The target is a protein of the glyoxalase/bleomycin resistance protein/dioxygenase family from the cyanobacterium Acaryochloris; the chain studied may be one domain of it.

Target sequence: MTSTPKESMAQNQFSGLSPILNVSSIPTSIDYYVNVLGFQKDWDWGDPPTFASVSRDDVCIFLCQGAQGQPGTWISIFVADVDALFIDYKAKGAKIRQAPTNFSWGMREMNIEDPDGHRLRVGSATNEPSDGVPLCED

The binder was an antibody Fv, made of a heavy-chain variable domain (VH) and a light-chain variable domain (VL). Residues are numbered sequentially along each chain, not by an antibody scheme.

Starting binder: VH: EVKLVESGGGLVKPGGSLKLSCTASGIFMGNFVTSWVRQIPEKRLEWVASINAIGENFYPDSVKGRFTISRDNVRNILYLQMSSLRSEDTALYYCARGTNLQYWGQGTLVTVSS VL: DIVMTQAAFSNPVTLGTSASISCRSTKSVTDSDGVNTLYWYLQKPGQSPQLLIYQLSNRASGVPDRFSSSGSGTDFTLRISRVEAEDVGVYYCAQNRDGRRTFGGGTKLEIK

Here is the predicted structure of the unmutated complex.
């Protein structure tokens, strides 16, 4: 324990993160995130919309049409029970690239793809041994 | 841990004004839709204001023109400025976060009485 | 504004059995994006409301699978299988079509 860690941390504490994903179609991405992945549409901007927000619990994702990144971005999301979520996502037709798998870094993770090739690496902590399977790649 | 704590409630006369605060800790509120919802004890919940991440404000007709929602992103505080208060504005006022109103504070009581 | 109507009391239920709570709206709660903007909240005695169901049929995080919701048109039902003592409270339906959120009057769940 350092002598002044709380004072240093409190000065510029980071308090959140919202990834911005480059998408080809705002309506298509909203439909997938809302109806397949269980997010809520929060708002959109523009006429027709070129920017939008979807959220679930403490996770907020911005969607930008054709800009602010490239397709195929990877995001890591922590959830309480990845197995329960996997059952729900499979039933709703999510594009699952890798089913929940125990990895050597202490996480059980699944890999979900969105319409633009963005990847959601969704995981829960685990004490179980690694399954010895490599991380999903294309 | 994310916490929402309302304050600023109290007794005020009809026609008066009051400013409510909702202090958030554990997460930056400015990226989320945030709202005020009120409840008369043992009666209906009523949504009274929302503000989204790009600063658009929304109100029902019952309070439009009298209430103003605002946000201080530096201090991570949500406000409700209430004016021209009426007896029917007496309620417990909750702060809520998320478009789905998923997280709620404990409420602050506003009493409008002569 | 869309009016949400609920009975003030449910039929009393025995612990471990099923309960159903009804809600009716004066207009469709489906928004222009095709999203069913229907919500269910539970307010336990002395507590703030807590979200149970969003967008008609999605359970909020941490809500057990014995809670489910269904409906069509203007008629909606929250079903609680295997009612437990901690389920006592007032259940509110709500809609958020067009961002003008309104709540039902609440239905108190009673245990026999």
């Amino acid at each position: 324990m350092t002598s002044t860690p709380k004072e240093s941390m409190a000065q510029n504490q980071f308090s959140g993160l919202s990834p911005i994903l480059n998408v080809s179609s705002i309506p298509t991405s909203i439909d997938y995130y809302v109806n397949v992945l269980g997010f809520q549409k929060d708002w959109d901007w523009g006429d027709p919309p070129t920017f939008a927000s979807v959220s679930r619990d403490d996770v907020c994702i911005f969607l930008c049409q054709g800009a602010q990144g490239q397709p195929g971005t990877w995001i890591s999301i922590f959830v309480a029970d990845v197995d329960a979520l996997f059952i729900d996502y499979k039933a709703k037709g999510a594009k699952i690239r890798q089913a929940p798998t125990n990895f050597s870094w202490g996480m059980r993770e699944m890999n979900i793809e969105d319409p633009d090739g963005h990847r959601l690496r969704v995981g829960s902590a685990t004490n179980e041994p690694s399954d010895g399977v490599p991380l999903c790649e294309d | 841990e994310v916490k929402l704590v309302e304050s600023g409630g109290g007794l005020v006369k009809p026609g008066g004004s009051l400013k409510l605060s909702c202090t958030a800790s554990g997460i930056f509120m400015g990226n989320f839709v945030t709202s005020w919802v009120r409840q008369i004890p043992e009666k209906r919940l009523e949504w009274v204001a929302s503000i989204n991440a790009i600063g658009e404000n929304f109100y029902p007709d019952s309070v439009k023109g009298r209430f103003t929602i605002s946000r201080d992103n530096v201090r991570n505080i949500l406000y409700l400025q209430m004016s021209s208060l009426r007896s029917e504005d007496t309620a417990l006022y909750y702060c809520a976060r998320g478009t789905n109103l998923q997280y709620w504070g404990q409420g602050t009581l506003v009493t409008v009485s002569s | 504004d869309i009016v949400m109507t609920q009975a003030a009391f449910s039929n009393p239920v025995t612990l471990g059995t099923s309960a159903s709570i009804s809600c009716r709206s004066t207009k469709s709660v489906t928004d222009s994006d095709g999203v069913n903007t229907l919500y269910w909240y539970l307010q336990k005695p002395g507590q703030s409301p807590q979200l149970l169901i969003y967008q008609l049929s999605n359970r909020a995080s941490g809500v057990p699978d014995r809670f489910s919701s269904s409906g069509s048109g203007t008629d909606f039902t929250l079903r609680i299988s295997r009612v437990e003592a901690e389920d006592v409270g007032v259940y509110y339906c709500a809609q958020n079509r067009d961002g003008r959120r309104t709540f039902g009057g609440g239905t108190k769940l009673e245990i026999k």

None of these binders was made or tested in a laboratory; every structure and every effect on binding described here was computed.

The site on the target combined two strand segments, running through Gln40 to Trp45 and Ser55 to Phe62, with nearby loops and a helix that included Ile26, Ile30 and Val34. It offered acidic side chains (Asp42, Asp44, Asp57, Asp58), one lysine (Lys41) and aromatic surface (Trp43, Trp45, Phe62). In the starting model, VH covered the aromatic and acidic parts, with VH Arg97 in a salt bridge to target Asp58. VL lay over Gly38 to Lys41, where VL Asp33 formed a salt bridge with target Lys41.

Each mutant below was built on the best design so far and compared with it.

### VH N31L

Binding of this binder to the target, given VH N31L, was predicted to stay level, and the best design so far was kept. VH Asn31, in CDR-H1, had hydrogen-bonded to target Ser18 and packed against Phe62. Leu31 gave up the hydrogen bond but lay against both residues. Its greasy contact with Phe62 may have offset the lost polar one.

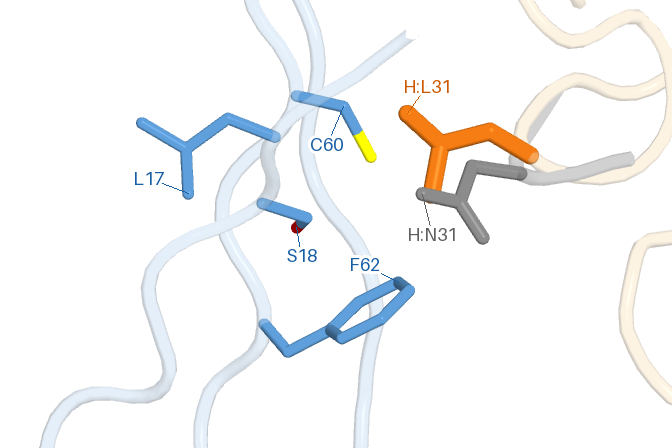
Close-up of VH N31L near target Ser18 and Phe62, with the old side chain in gray, the new one in orange and the target's residues in blue. In every panel, a dashed line is a polar contact in that particular model; the description keeps to bonds found in a majority of the models.

### VH I27Y

The complex formed by the target and the binder bearing VH I27Y was predicted to be much looser than with the best design so far, and the edit was dropped. VH Ile27, also in CDR-H1, had packed against target Asp58. With tyrosine there, the model did not settle on a reliable bound arrangement, so no new contacts could be read. Tyrosine is bulkier than isoleucine, and the extra size may not have been accommodated.

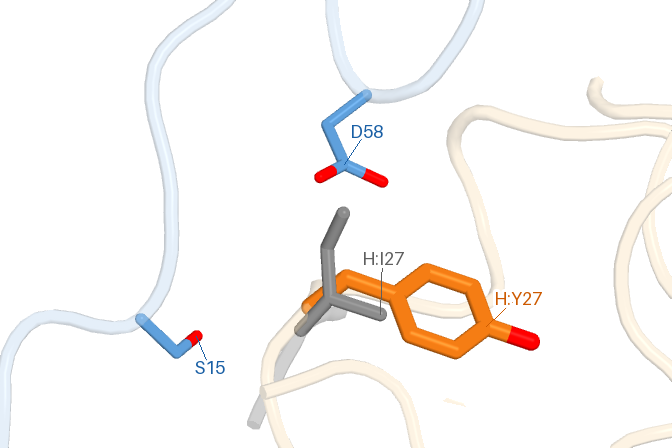
Close-up of VH I27Y with target Ser15 and Asp58.

### VH G26P, I27K, R97G and T99A

There was reason to expect that VH G26P, I27K, R97G and T99A together made binding to the target far weaker, and none was kept. Before the edits, Gly26 had no steady contact with the target and Ile27 packed against Asp58. In CDR-H3, Arg97 formed a salt bridge with Asp58, while Thr99 packed against Gln40 and hydrogen-bonded to Asp42. The mutant gave no dependable bound pose. Losing the arginine's charge opposite an aspartate is a plausible contributor, but the four edits came together and the blame cannot be divided.

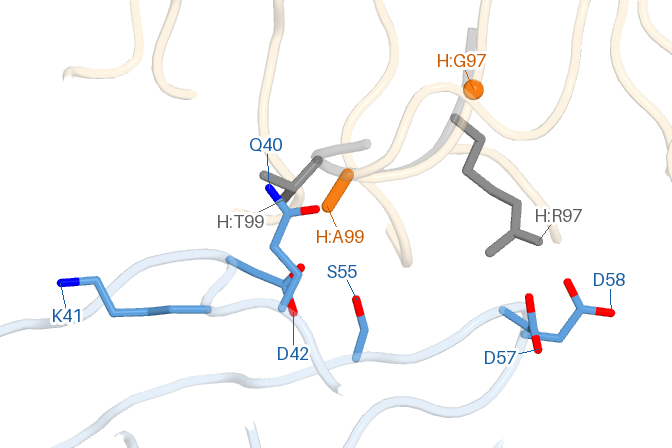
Close-up of VH R97G and T99A from this mutant, with target Gln40, Asp42 and Asp58 among the residues drawn.

### VH T99I

Binding to the target after VH T99I was predicted to be greatly reduced, so threonine stayed. This edit tested position 99 alone. Thr99 had combined packing on target Gln40 with a hydrogen bond to Asp42. Isoleucine is similar in size but has no polar group in its side chain, so it could not have replaced that bond, which probably mattered beside an aspartate. The mutant's pose was too uncertain to show what else changed.

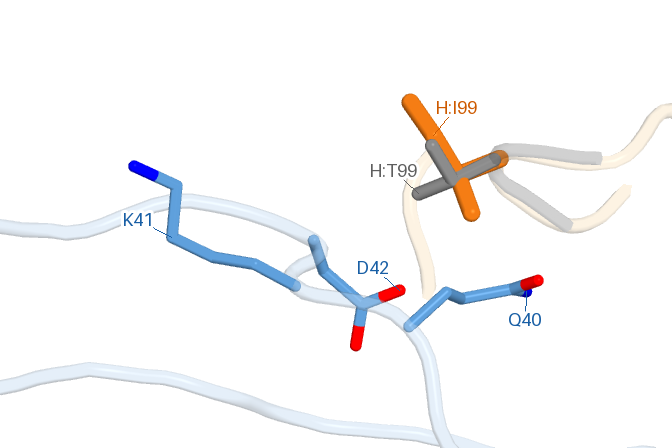
Close-up of VH T99I with target Gln40, Lys41 and Asp42.

### VH T99N

Binding of this binder to the target, given VH T99N, was predicted to rise clearly, and the edit was carried forward. The side chain of Asn99 hydrogen-bonded to the backbone of target Lys41 and Asp42, and it packed against Gln40 and Asp42. Asparagine's polar amide seems well suited to this strand, where threonine had made a single hydrogen bond to Asp42.

Contacts also shifted in VL. Asp31 gained a salt bridge with target Lys41, and Val35 came to pack on Val34, but Asn58 lost its hydrogen bond to Lys92. VL Asp33 now sat close to target Asp44, a pairing of like charges.

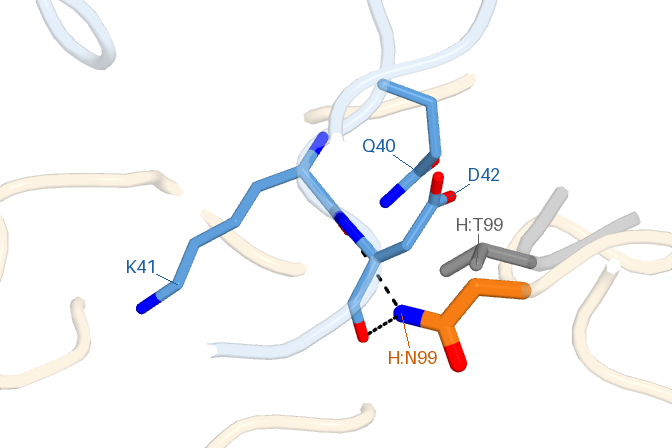
Close-up of VH T99N with target Gln40, Lys41 and Asp42.

### VL Y54R

The complex formed by the target and the binder bearing VL Y54R was predicted to be much looser than with the best design so far, and the edit was dropped. VL Tyr54, a framework residue beside CDR-L2, had packed against target Gly38 and Gln40, and its side chain had hydrogen-bonded to the backbone of Gly38. Arginine brings a positive charge and no aromatic ring, so it was probably a poor stand-in for that packing. The mutant had no trustworthy pose in which to check this.

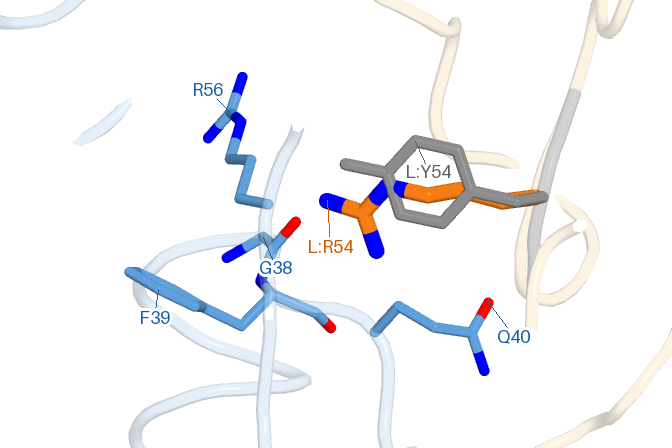
Close-up of VL Y54R, laid onto the earlier design's pose, with target Gly38 and Gln40 among the residues drawn.

### VL D33F

There was reason to expect that VL D33F made binding to the target far stronger, and phenylalanine was carried forward. VL Asp33, in CDR-L1, had held a salt bridge with target Lys41 while lying close to the like-charged Asp44. Phe33 gave up the salt bridge and packed against Pro27, Ile30, Lys41, Asp44 and Pro49. The likely reason is that a large aromatic side chain suited this partly greasy pocket better than an acid did.

Elsewhere, VH Val33 began to pack on target Asp42, while VL Asp31 lost its salt bridge with Lys41 and VL Tyr54 lost its packing on Gly38.

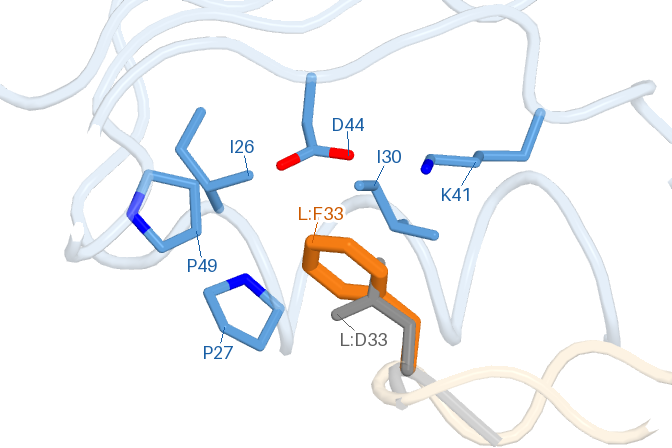
Close-up of VL D33F with target Pro27, Ile30, Lys41, Asp44 and Pro49 among the residues drawn.

### VH F28I, G98N and Q102L with VL N58T

Binding to the target after VH F28I, G98N and Q102L with VL N58T was predicted to be clearly improved, and all four edits were carried forward. VH Phe28 had packed on target Ser15; Ile28 reached both Ser15 and Gly16. VH Gly98 had made no steady contact, whereas the side chain of Asn98 hydrogen-bonded to the backbone of Asp57. VH Gln102 had hydrogen-bonded to Asp57; Leu102 only packed against it. VL residue 58 stayed marginal, with slight contact to Gly38. VH Val33 lost its packing on Asp42.

The new Asn98 bond is the most visible gain, but the edits were made together and the improvement cannot be assigned to any one of them.

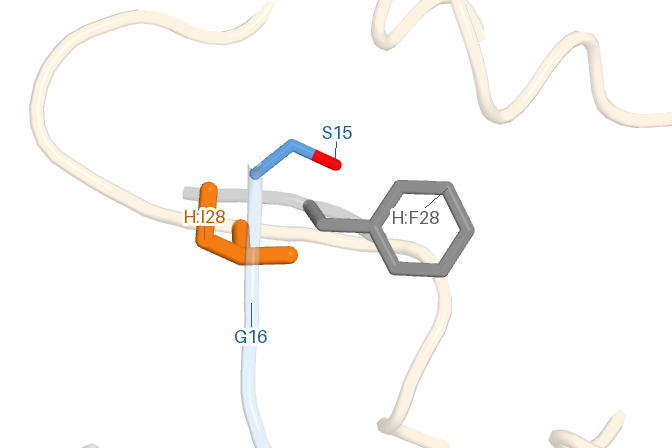
Close-up of VH F28I, one of this mutant's edits, with target Ser15 and Gly16.

### VL V35I

Binding of this binder to the target, given VL V35I, was predicted to stay level, and valine was kept. VL Val35, in CDR-L1, packed on target Val34. Ile35 did the same and also touched Lys41. The two side chains are both nonpolar and differ little in size, which fits the absence of a predicted change.

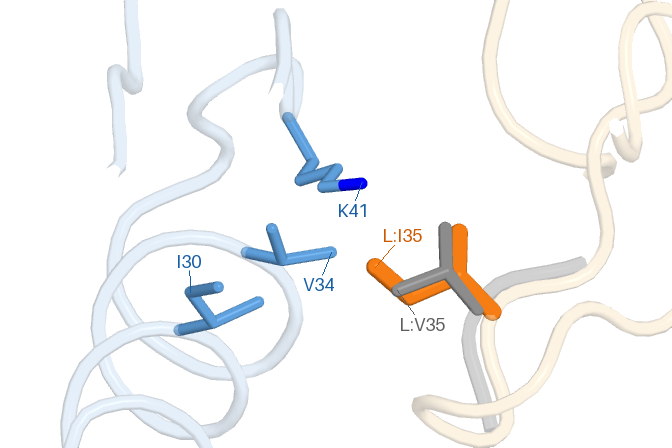
Close-up of VL V35I with target Ile30, Val34 and Lys41.

### VH L102F

The complex formed by the target and the binder bearing VH L102F was predicted to be about as tight as with the best design so far, so leucine stayed. Both Leu102 and Phe102, in CDR-H3, packed against target Asp57. VL Tyr54 regained packing on Gly38, without a predicted benefit. A larger nonpolar side chain apparently added little beside this aspartate.

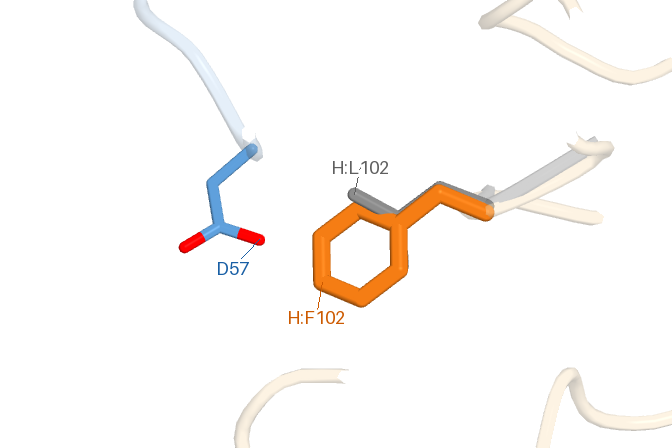
Close-up of VH L102F with target Asp57.

### VH L102F with VL Y54D, Q55S and S61R

There was reason to expect that VH L102F with VL Y54D, Q55S and S61R made binding to the target far weaker, and none was kept. VL Asp54 still packed on target Gln40 but lost tyrosine's hydrogen bond to the backbone of Gly38. VL Gln55 had hydrogen-bonded to Gln40 and to the backbone of Phe39 and Lys41; the shorter Ser55 kept only faint contact with Val34. VL Arg61 exchanged a hydrogen bond to Asp57 for packing there and a salt bridge with Asp58. VH Phe102 had no steady contact, and VH Arg97 lost its hydrogen bond to the backbone of Asp57.

Since VH L102F alone had changed little, the loss probably came from the VL edits, though which of them mattered remains open.

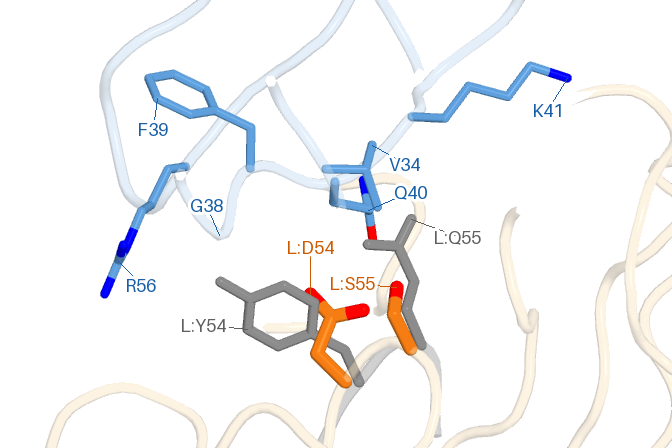
Close-up of VL Y54D and Q55S from this mutant, with target Gly38, Phe39, Gln40 and Lys41 among the residues drawn.

### VL G99N

Binding to the target after VL G99N was predicted to be unchanged, and glycine was kept. Neither Gly99 nor Asn99, in CDR-L3, made a steady contact with the target, which is probably why the added polar side chain had no visible effect.

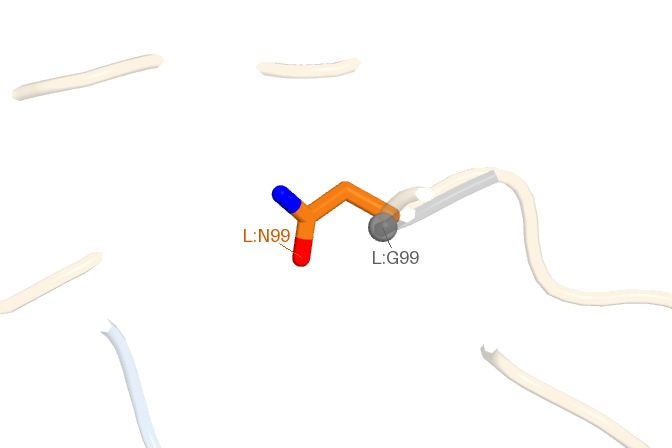
Close-up of VL G99N, with no target residue near enough to be drawn.

### VH F32A

Binding of this binder to the target, given VH F32A, was predicted to drop sharply, so phenylalanine stayed. VH Phe32, in CDR-H1, had packed against target Ser55, Asp58, Val59 and Cys60. Ala32 touched nothing steadily. Neighbouring contacts went too: VH Asn31 with Cys60, VH Ala53 with Phe62, and VH Arg97 with the backbone of Asp57. Alanine is probably too small to fill the space the ring had occupied.

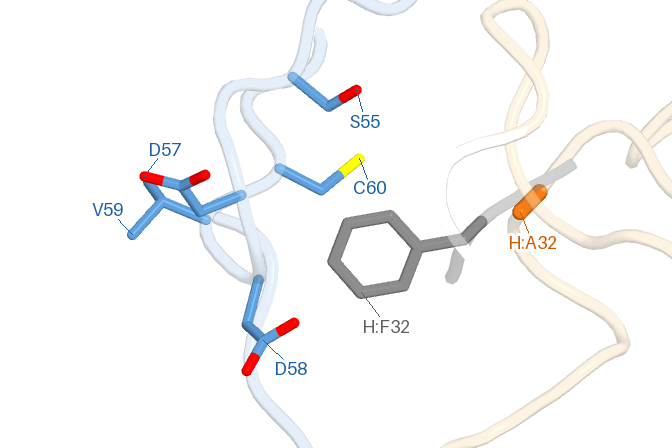
Close-up of VH F32A with target Ser55, Asp58, Val59 and Cys60 among the residues drawn.

### VH L102G

The complex formed by the target and the binder bearing VH L102G was predicted to be no different in tightness from the best design so far, and leucine was kept. Gly102 lost the packing on target Asp57, but the neighbouring VH Tyr103 took up contact with the same residue. That replacement may explain why removing the side chain cost so little.

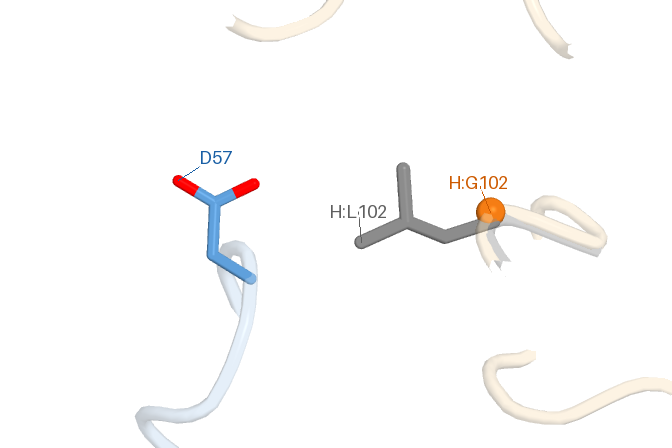
Close-up of VH L102G with target Asp57.

### VH F32I

There was reason to expect that VH F32I made binding to the target far weaker, and the edit was dropped. Ile32 only grazed Asp42 and Ser55, in place of phenylalanine's packing on Ser55, Asp58, Val59 and Cys60. The same neighbouring contacts of VH Asn31, Ala53 and Arg97 disappeared as with alanine. Isoleucine is greasy but lacks an aromatic ring, so nonpolar character alone was apparently not enough here.

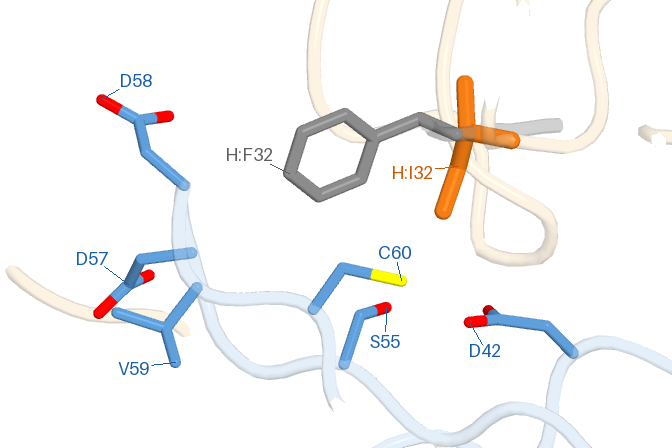
Close-up of VH F32I with target Ser55, Asp58, Val59 and Cys60 among the residues drawn.

### VH A53P

Binding to the target after VH A53P was predicted to be greatly reduced, and alanine stayed. VH Ala53, in CDR-H2, had packed on target Trp43 and Phe62; Pro53 kept only Trp43. VH Ile28 lost contact with Gly16 and VH Phe32 with Val59, while VL Tyr54 and Thr58 gained packing on Gly38. These modest shifts do not fully explain so large a predicted loss.

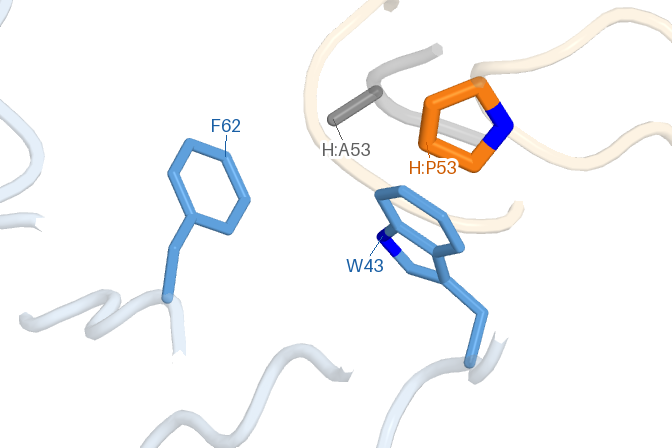
Close-up of VH A53P with target Trp43 and Phe62.

### The design that resulted

The overall best was the mutant that introduced VH F28I, G98N and Q102L with VL N58T, on top of the earlier VH T99N and VL D33F. It was predicted to bind far more strongly than the starting binder, through a confidently modelled interface.

Final binder: VH: EVKLVESGGGLVKPGGSLKLSCTASGIIMGNFVTSWVRQIPEKRLEWVASINAIGENFYPDSVKGRFTISRDNVRNILYLQMSSLRSEDTALYYCARNNNLLYWGQGTLVTVSS VL: DIVMTQAAFSNPVTLGTSASISCRSTKSVTDSFGVNTLYWYLQKPGQSPQLLIYQLSTRASGVPDRFSSSGSGTDFTLRISRVEAEDVGVYYCAQNRDGRRTFGGGTKLEIK

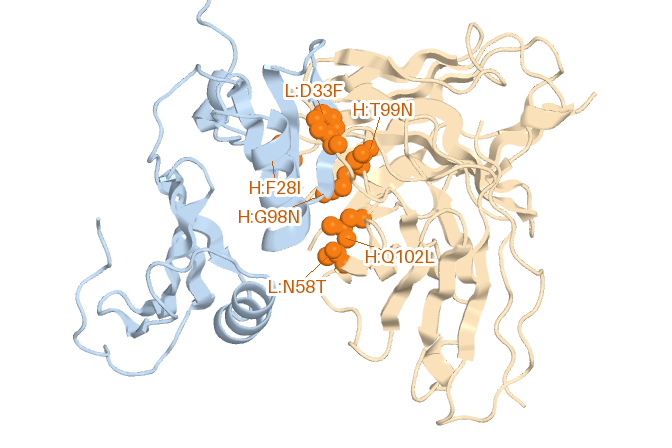
The whole final complex, with the target in pale blue, the binder in pale orange and the side chains that differ from the start as orange spheres.

### What this target wants from a binder

The predictions favor an aromatic residue at VH 32, packed against Ser55, Asp58, Val59 and Cys60; neither alanine nor isoleucine could replace it. They also favor phenylalanine over aspartate at VL 33, among Pro27, Ile30 and Pro49 and close to acidic Asp44.

At VH 99, beside Gln40 to Asp42, the side chain should be polar. Asparagine was predicted to be better than threonine, and isoleucine much worse. VH 27 favored isoleucine over tyrosine, and VH 53 favored alanine over proline. At VL 54, tyrosine was preferred to arginine, and aspartate appeared only in a mutant that fared badly as a whole.

Some lessons stay tentative because edits came together. Keeping VH Arg97 opposite Asp58 and VL Gln55 along Phe39 to Lys41 looks sensible, as does VH Asn98 at the backbone of Asp57, but none was tested alone.

Other positions appeared tolerant. VH 102 accepted leucine, phenylalanine or glycine, VH 31 accepted asparagine or leucine, VL 35 accepted valine or isoleucine, and VL 99 made no contact. The predictions therefore favor protecting the aromatic and polar anchors, and avoiding an acid near Asp44, a nonpolar side chain at VH 99 and a small or non-aromatic one at VH 32.